Single swaps in a nanobody against an archaeal M67 family peptidase

The target was an M67 family peptidase from Archaea, with this sequence: MRVSGKLVKKMVEHAREKAEEEEVCGIILGKNNRALMVMRATNTSENPEYIYSMSARDIIRASDTAEELGYEVIGFYHSHPCGSPVPSGIDVARATWDGAYYIILNLKGNIKAWRWQENKKRFSEEKLIIE

The starting nanobody, numbered sequentially along its chain, was: QVQLQESGGGLVQAGGSLRLSCAASRSDFYFSIMNWYRQPPGMQRELVATIIGHILTYYADSVKGRFTISRDRARNTVYLQMNSLKPEDTGVYYCNAIEFSGNSSQPSDYWGQGTQVTVSS

This is the structural model for those sequences.
Amino acid sequence: MRVSGKLVKKMVEHAREKAEEEEVCGIILGKNNRALMVMRATNTSENPEYIYSMSARDIIRASDTAEELGYEVIGFYHSHPCGSPVPSGIDVARATWDGAYYIILNLKGNIKAWRWQENKKRFSEEKLIIE
Amino acid sequence: QVQLQESGGGLVQAGGSLRLSCAASRSDFYFSIMNWYRQPPGMQRELVATIIGHILTYYADSVKGRFTISRDRARNTVYLQMNSLKPEDTGVYYCNAIEFSGNSSQPSDYWGQGTQVTVSS
């Protein structure tokens, strides 16, 4: 997955605004394996310290924006404020979108990309190329 | 105002295939989230598949690997390709779209009238 340093900075800034209190989440727009834009989403989870939940309104807004720009919704990002940039058991249990890209980051700026494999019920690490 | 219309249902033998189509009554409407539901005889309506935009998809466990949801950007039409059909797939199939208008916190649902799929053993 290819992502600009500017987009990485945007995601890290979003995570740092909530610091250790909440996981943040957002939506990744792009083409093929290239992230071109990120959009913040509101974390609607009852347990935001450990879990994120994203509203249909945020997904629809992102998909409408992607249509206007000639992009696609290709994936999502979320933060692990006190953890590693590795999918949790909760991330695995809640994953639904086959072939979606997931960017996971922490407050130290550690960042990894993952791909959900529905047929194997697991995330596979995707090479992240920051450009 | 905007209505969804399903087509492509029919009678097919087990192991056969059907392709359902769903089109909006106005071709200038784009719905970011589109769903297929089905209602088996005497049962509740259940979600079958979802698409976000053109590439992100979800399937109920009962249809994974057999059904494929897709979208034709040029025609603004959503499809459900149903392969390896089983008698259990019999039911009325509905397409559904979700949209938010203005500042409403509640989504509006758009439903088609449904198309019958019958899979004989």

All structures and binding outcomes described here were computed predictions, and none was measured in an experiment.

The first variant carried Y58N in the binder's CDR2 loop, where Tyr58 had rested against the target's Trp97. The swap was predicted to improve binding, and this variant became the running best. Asn58 still met Trp97 and also reached the target's Thr96, which suggested that a compact polar side chain fitted this target loop better than a bulky ring.

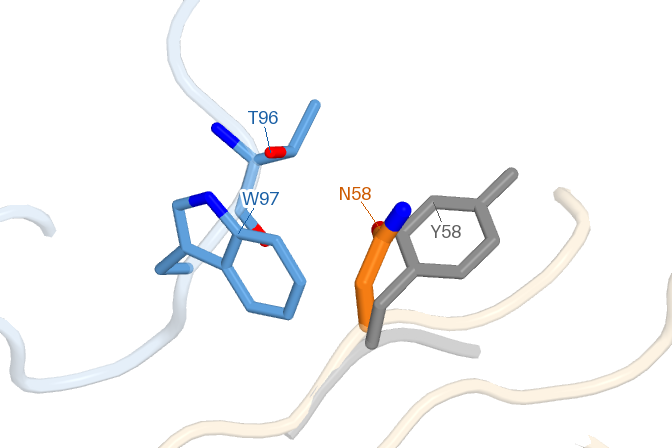
Y58N is shown with the old side chain in gray, the new one in orange, and the target's Thr96 and Trp97 in blue. Here and below, any dashes link polar atoms that lie close in one sampled model; the text goes by what most predictions agree on, which may be fewer bonds.

S32D altered a CDR1 serine that lay against the target's Ile60 and hydrogen-bonded to Ser63 and Asp64 on the same helix. Predicted affinity decreased sharply from that of the running best, and the swap was dropped. The complex could not be modelled reliably. Aspartate probably brought both extra bulk and a repelling negative charge close to Asp64.

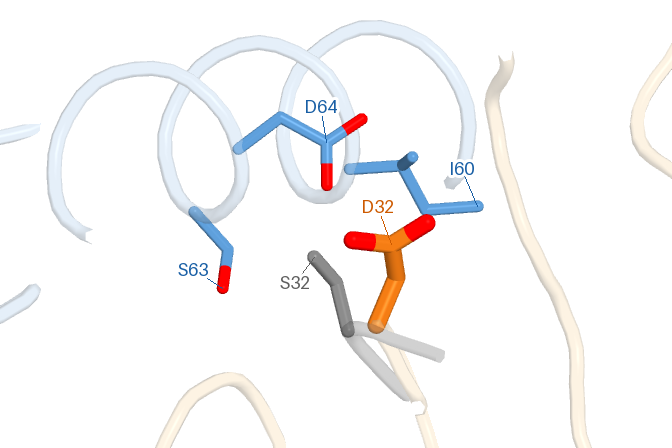
S32D is laid onto the earlier design's pose beside the target's Ile60, Ser63 and Asp64.

In CDR3, F100Y added a hydroxyl to a ring that touched the target's Ala56, Arg57 and Ile60. The variant ranked about level with the running best and was not kept. Tyr100 touched the same residues, although a backbone hydrogen bond between the binder's Thr57 and the target's Asp98 disappeared. The shared ring seemed to do the work, with little help from the hydroxyl.

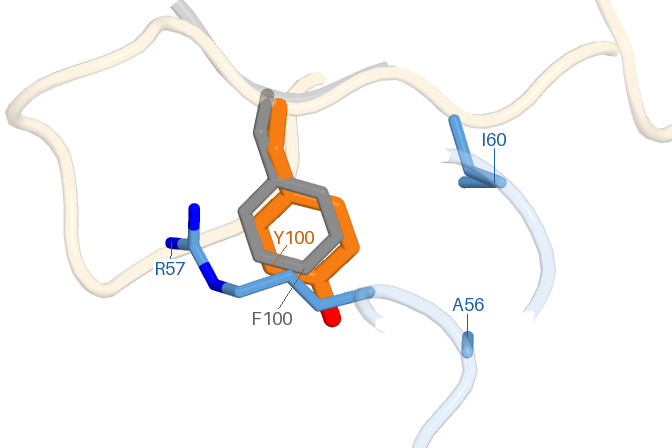
F100Y is shown with the target's Ala56, Arg57 and Ile60.

L56F replaced a CDR2 leucine nestled against the target's Val73, Phe76 and Ala100. This variant was far inferior to the running best by the score, so leucine stayed. No dependable binding arrangement emerged. Although phenylalanine is hydrophobic like this patch of strands, its larger, flat ring may not have fitted the space.

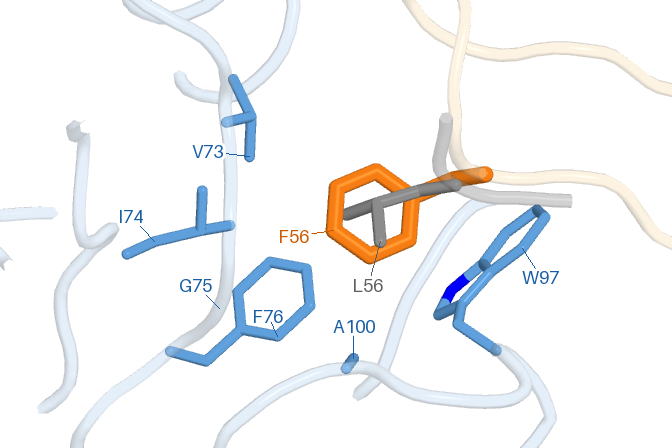
L56F is shown among target residues including Val73, Ile74, Phe76 and Ala100.

S32I put a branched hydrocarbon in place of the binder's serine, whose hydrogen-bond partners were the target's Ser63 and Asp64. The variant was predicted to bind much more weakly than the running best and was discarded. Its placement on the target was uncertain. An isoleucine side chain cannot form hydrogen bonds, and it probably crowded the helix as well.

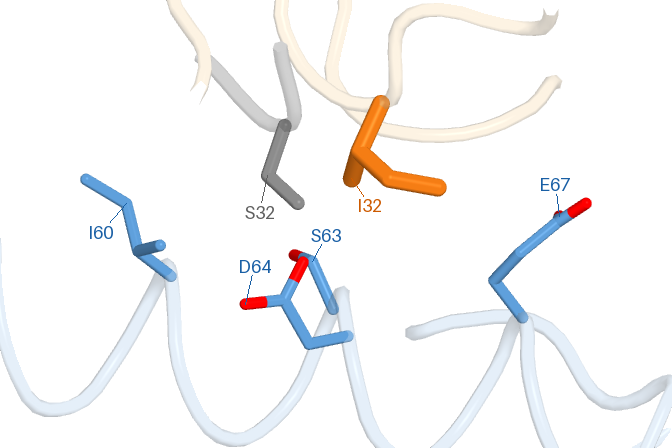
S32I is shown with the target's Ile60, Ser63, Asp64 and Glu67.

S32Y exchanged the same serine, beside the target's Ile60, Ser63 and Asp64, for another residue bearing a hydroxyl. It ranked far below the running best and was set aside. The prediction gave no trustworthy complex. Tyrosine holds its hydroxyl at the end of a large ring, presumably too far out to stand in for that of serine.

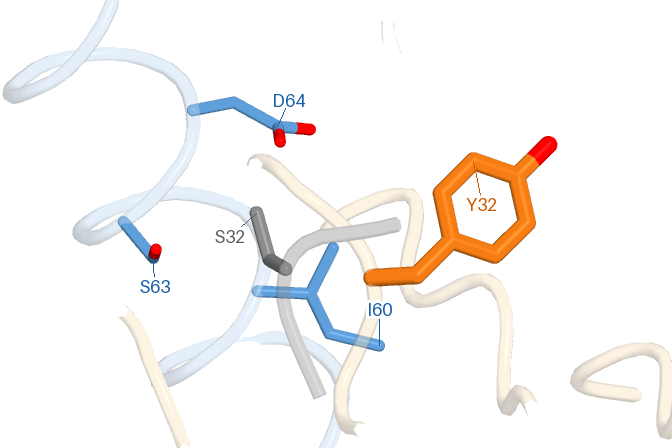
S32Y is laid onto the earlier design's pose near the target's Ile60, Ser63 and Asp64.

P107I changed a CDR3 proline that had no consistent contact with the target. Predicted affinity increased, and the swap joined Y58N in the running best. Ile107 lay against the target's Ala56, Arg57 and Ile60, while the binder's Phe100 traded its contact with target Ala56 for one with target Arg61. A backbone hydrogen bond to Arg57 passed from the binder's Ser104 to Ser105, and the binder's Tyr30 gained a hydrogen bond to the target's Ser63. Added nonpolar packing on the helix was a likely cause, perhaps helped by freeing the loop from proline's rigidity.

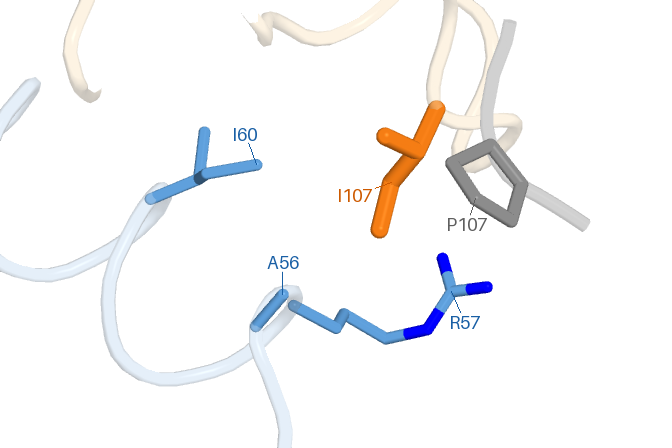
P107I is shown with the target's Ala56, Arg57 and Ile60.

Y30L replaced that CDR1 tyrosine, which leaned on the target's Ser63 and Glu67 and hydrogen-bonded to the former. The swap was predicted to impair binding severely, and the running best stood. The nanobody could not be placed with confidence. Leucine offers neither a flat ring nor a polar group, and this polar stretch of helix may have needed one or both.

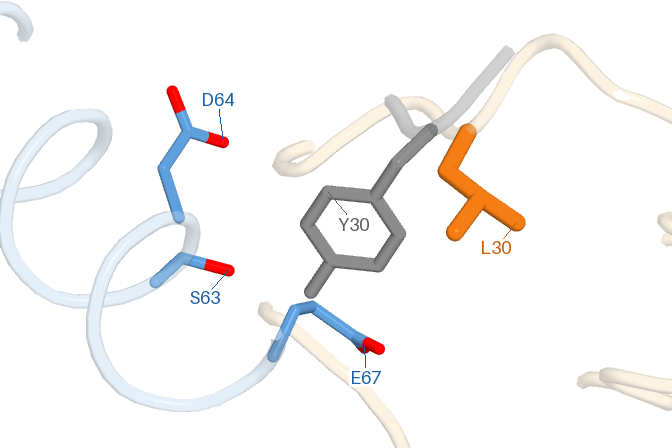
Y30L is shown with the target's Ser63, Asp64 and Glu67.

L56Y returned to the CDR2 leucine, which now touched the target's Ile74 as well as Val73, Phe76 and Ala100. The variant ranked much lower than the running best and was dropped. There was no reliable pose to inspect. As with phenylalanine, the ring was probably too bulky, and burying a hydroxyl among nonpolar residues could have added a cost.

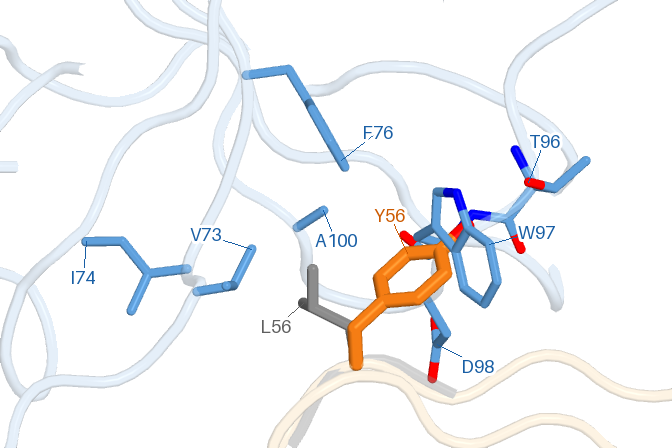
L56Y is laid onto the earlier design's pose among target residues including Val73, Ile74, Phe76 and Ala100.

I98N introduced an amide in CDR3, where the isoleucine only grazed the target's Ile60. Predicted affinity hardly changed, and the running best was retained. Asn98 brushed Ile60 just as lightly, so this position appeared to contribute little with either side chain.

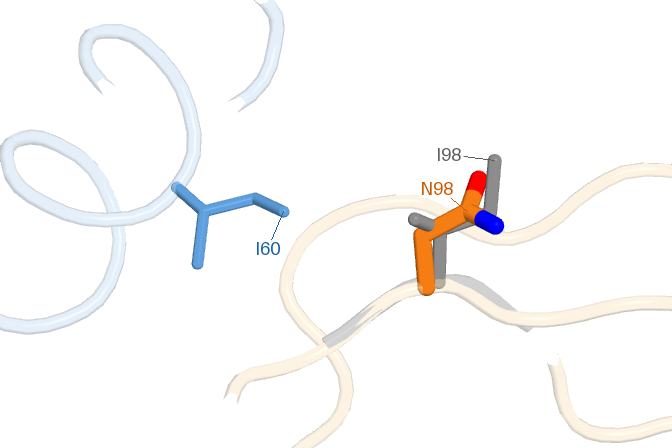
I98N is shown with the target's Ile60.

S108D placed a negative charge at a CDR3 position where serine made no lasting contact with the target. The variant was superior by the score and became the running best, carrying Y58N and P107I with it. Asp108 had no regular partner on the target either, so the contacts did not explain the gain.

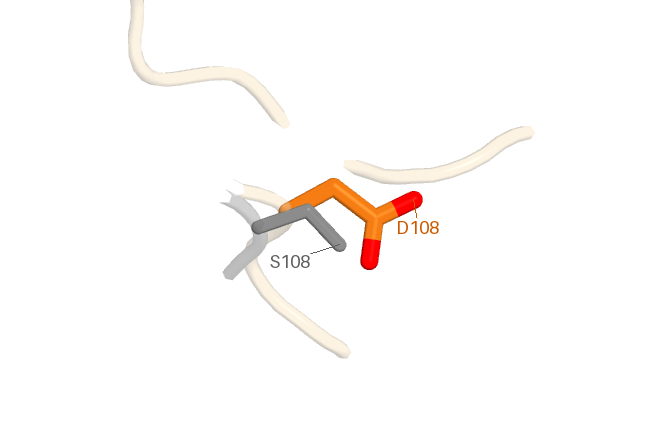
S108D is shown with no target residue close enough to be drawn.

L56F was then made on this updated design, in which the binder's Leu56 still sat against the target's Val73, Ile74, Phe76 and Ala100. Predicted affinity fell far below that of the running best, and leucine was kept. Once more the binding geometry was unresolved. The CDR3 swaps had apparently done nothing to make room for a ring here.

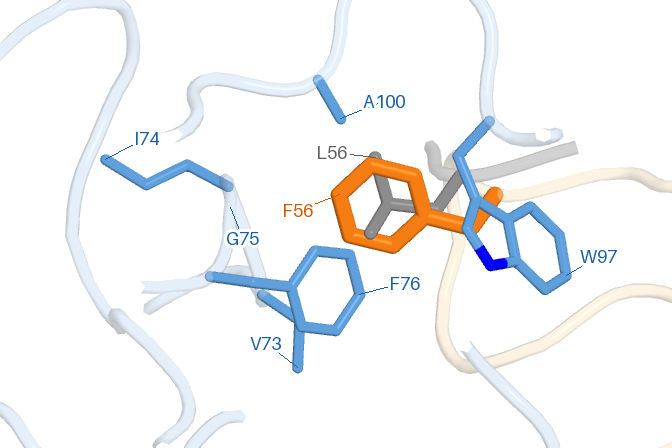
L56F is shown with target residues including Val73, Ile74, Phe76 and Ala100.

F100V substituted a small branched side chain for the CDR3 ring that spanned the target's Arg57, Ile60 and Arg61. The variant was predicted to bind far more weakly than the running best and was not adopted. Val100 reached Arg57 and Ile60 but not Arg61. Among other shifts, the binder's Ile107 came off Ile60 as its Ile98 moved on, and its Tyr30 lost the hydrogen bond to target Ser63. Since tyrosine had been tolerated, a broad aromatic face seemed important, plausibly because it could lie along the long arginine side chains.

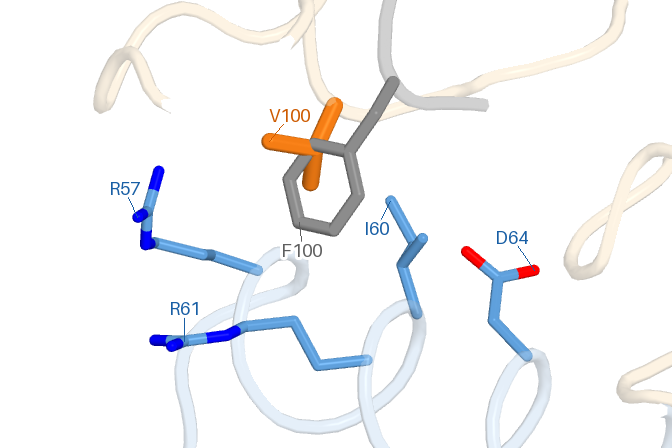
F100V is shown with the target's Arg57, Ile60, Arg61 and Asp64.

Y30H put a smaller polar ring where the binder's tyrosine met the target's Ser63 and Glu67. It ranked lower than the running best, which kept its tyrosine. His30 touched the target's Ser63, Asp64 and Glu67 and hydrogen-bonded to the first two, but the binder's Ser32 lost its bonds to Ser63 and to the backbone of target Ile60. A polar ring thus seemed a closer substitute than leucine, though its new bonds may have come at a neighbour's expense.

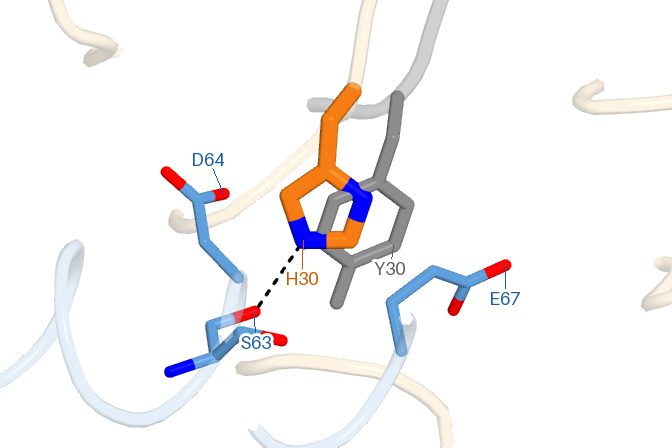
Y30H is shown with the target's Ser63, Asp64 and Glu67.

S32H brought the same ring to the binder's Ser32, which hydrogen-bonded to the target's Ser63, Asp64 and Ile60 backbone. The swap was predicted to impair binding greatly relative to the running best and was discarded. His32 pressed against those residues without hydrogen-bonding to any, and the binder's Tyr30 also lost its bond to Ser63. The ring had probably disrupted a close-fitting polar network, and a new bond from binder His54 to target Glu67 evidently did not compensate.

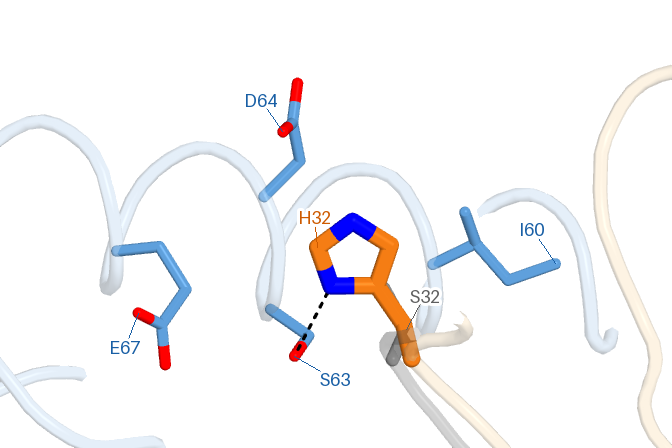
S32H is shown with the target's Ile60, Ser63, Asp64 and Glu67.

T57Y enlarged a CDR2 threonine that by this stage only skimmed the target's Thr96, Trp97 and Asp98. By the score, the variant was inferior to the running best, and threonine stayed. Tyr57 settled against Asp98, while the binder's Ile52 lost contact with the target's Val73. Accommodating the ring may have nudged CDR2 away from more useful hydrophobic packing.

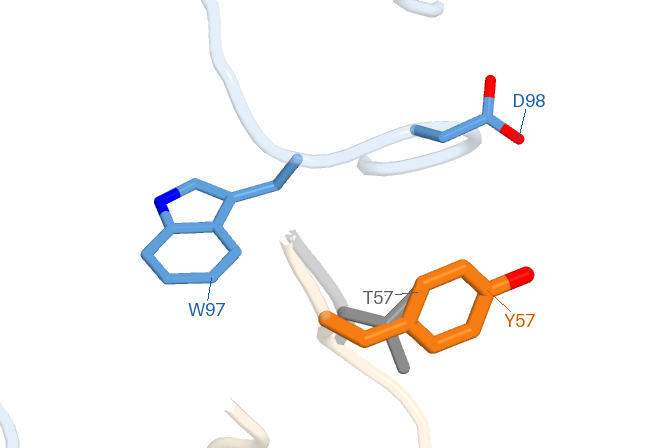
T57Y is shown with the target's Trp97 and Asp98.

S32N offered an amide in place of the binder's serine, bonded as before to the target's Ile60 backbone, Ser63 and Asp64. Predicted affinity decreased, and the running best was unchanged. Asn32 touched Ser63 but kept only the hydrogen bond to Asp64, and the binder's Tyr30 again lost its bond to Ser63. Being fairly small, neutral and polar probably made asparagine less disruptive than the other replacements here, yet it still seemed too large to bond as serine did.

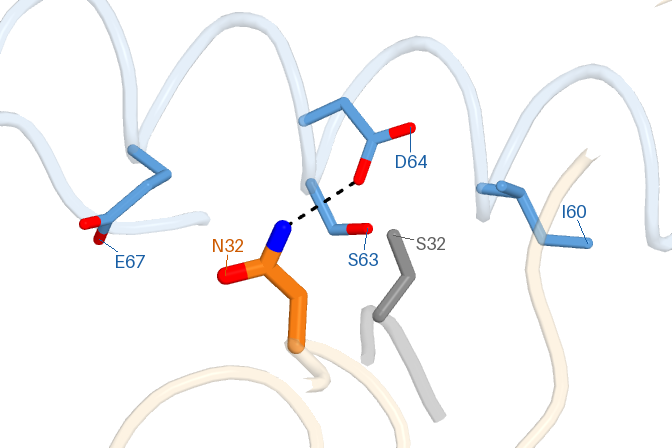
S32N is shown with the target's Ile60, Ser63, Asp64 and Glu67.

S105P changed a CDR3 serine whose backbone hydrogen-bonded to the target's Arg57. The variant was predicted to bind about as tightly as the running best and was not carried forward. Pro105 preserved the bond, which suggested that the main chain mattered more here than the side chain.

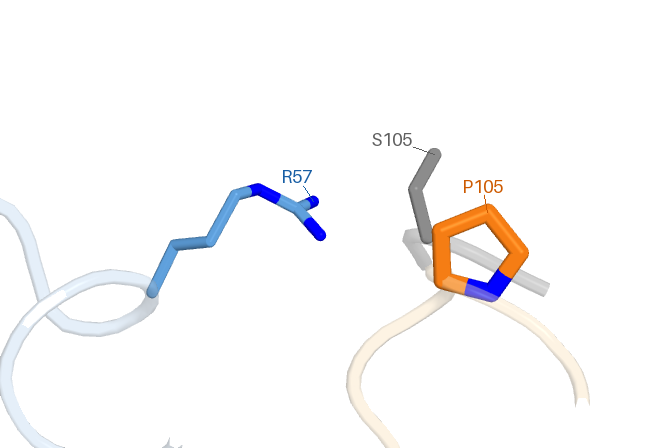
S105P is shown with the target's Arg57.

The best design overall combined Y58N, P107I and S108D. It ranked far higher than the starting nanobody, and its interface was predicted with confidence. Its sequence was: QVQLQESGGGLVQAGGSLRLSCAASRSDFYFSIMNWYRQPPGMQRELVATIIGHILTNYADSVKGRFTISRDRARNTVYLQMNSLKPEDTGVYYCNAIEFSGNSSQIDDYWGQGTQVTVSS

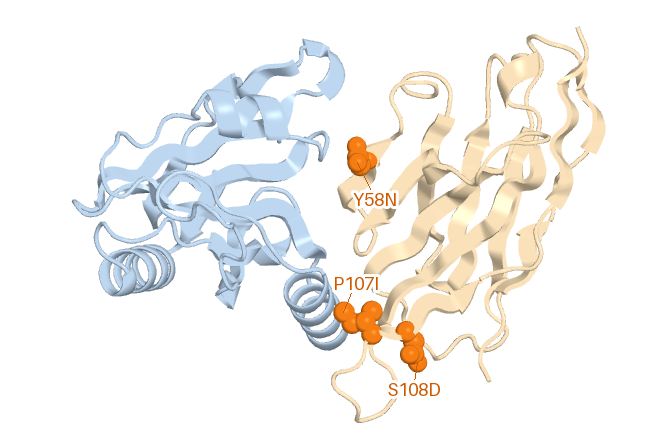
The whole final complex is shown with the target in pale blue, the binder in pale orange, and the side chains from Y58N, P107I and S108D as orange spheres.

Along the target's helix, the predictions favored a binder with a very small hydrogen-bonding side chain at position 32, where serine outranked every replacement, and a polar aromatic ring at position 30, with tyrosine ahead of histidine. Around the target's Arg57 and Ile60, they favored an aromatic residue at binder position 100 and a hydrophobic one such as isoleucine at 107. The target's nonpolar strand patch was best served by the binder's Leu56, with Ile52 and Ile55 making nearby contacts that were never tested by a swap. Beside the target's Trp97 loop, the compact binder residues Thr57 and Asn58 were each preferred to tyrosine. The binder's Asp108 was favored for no visible reason, and its positions 98 and 105 tolerated the one swap tried at each. The predictions argued against added bulk or negative charge at binder position 32, aromatic rings at 56, and the loss of the ring at 30 or 100.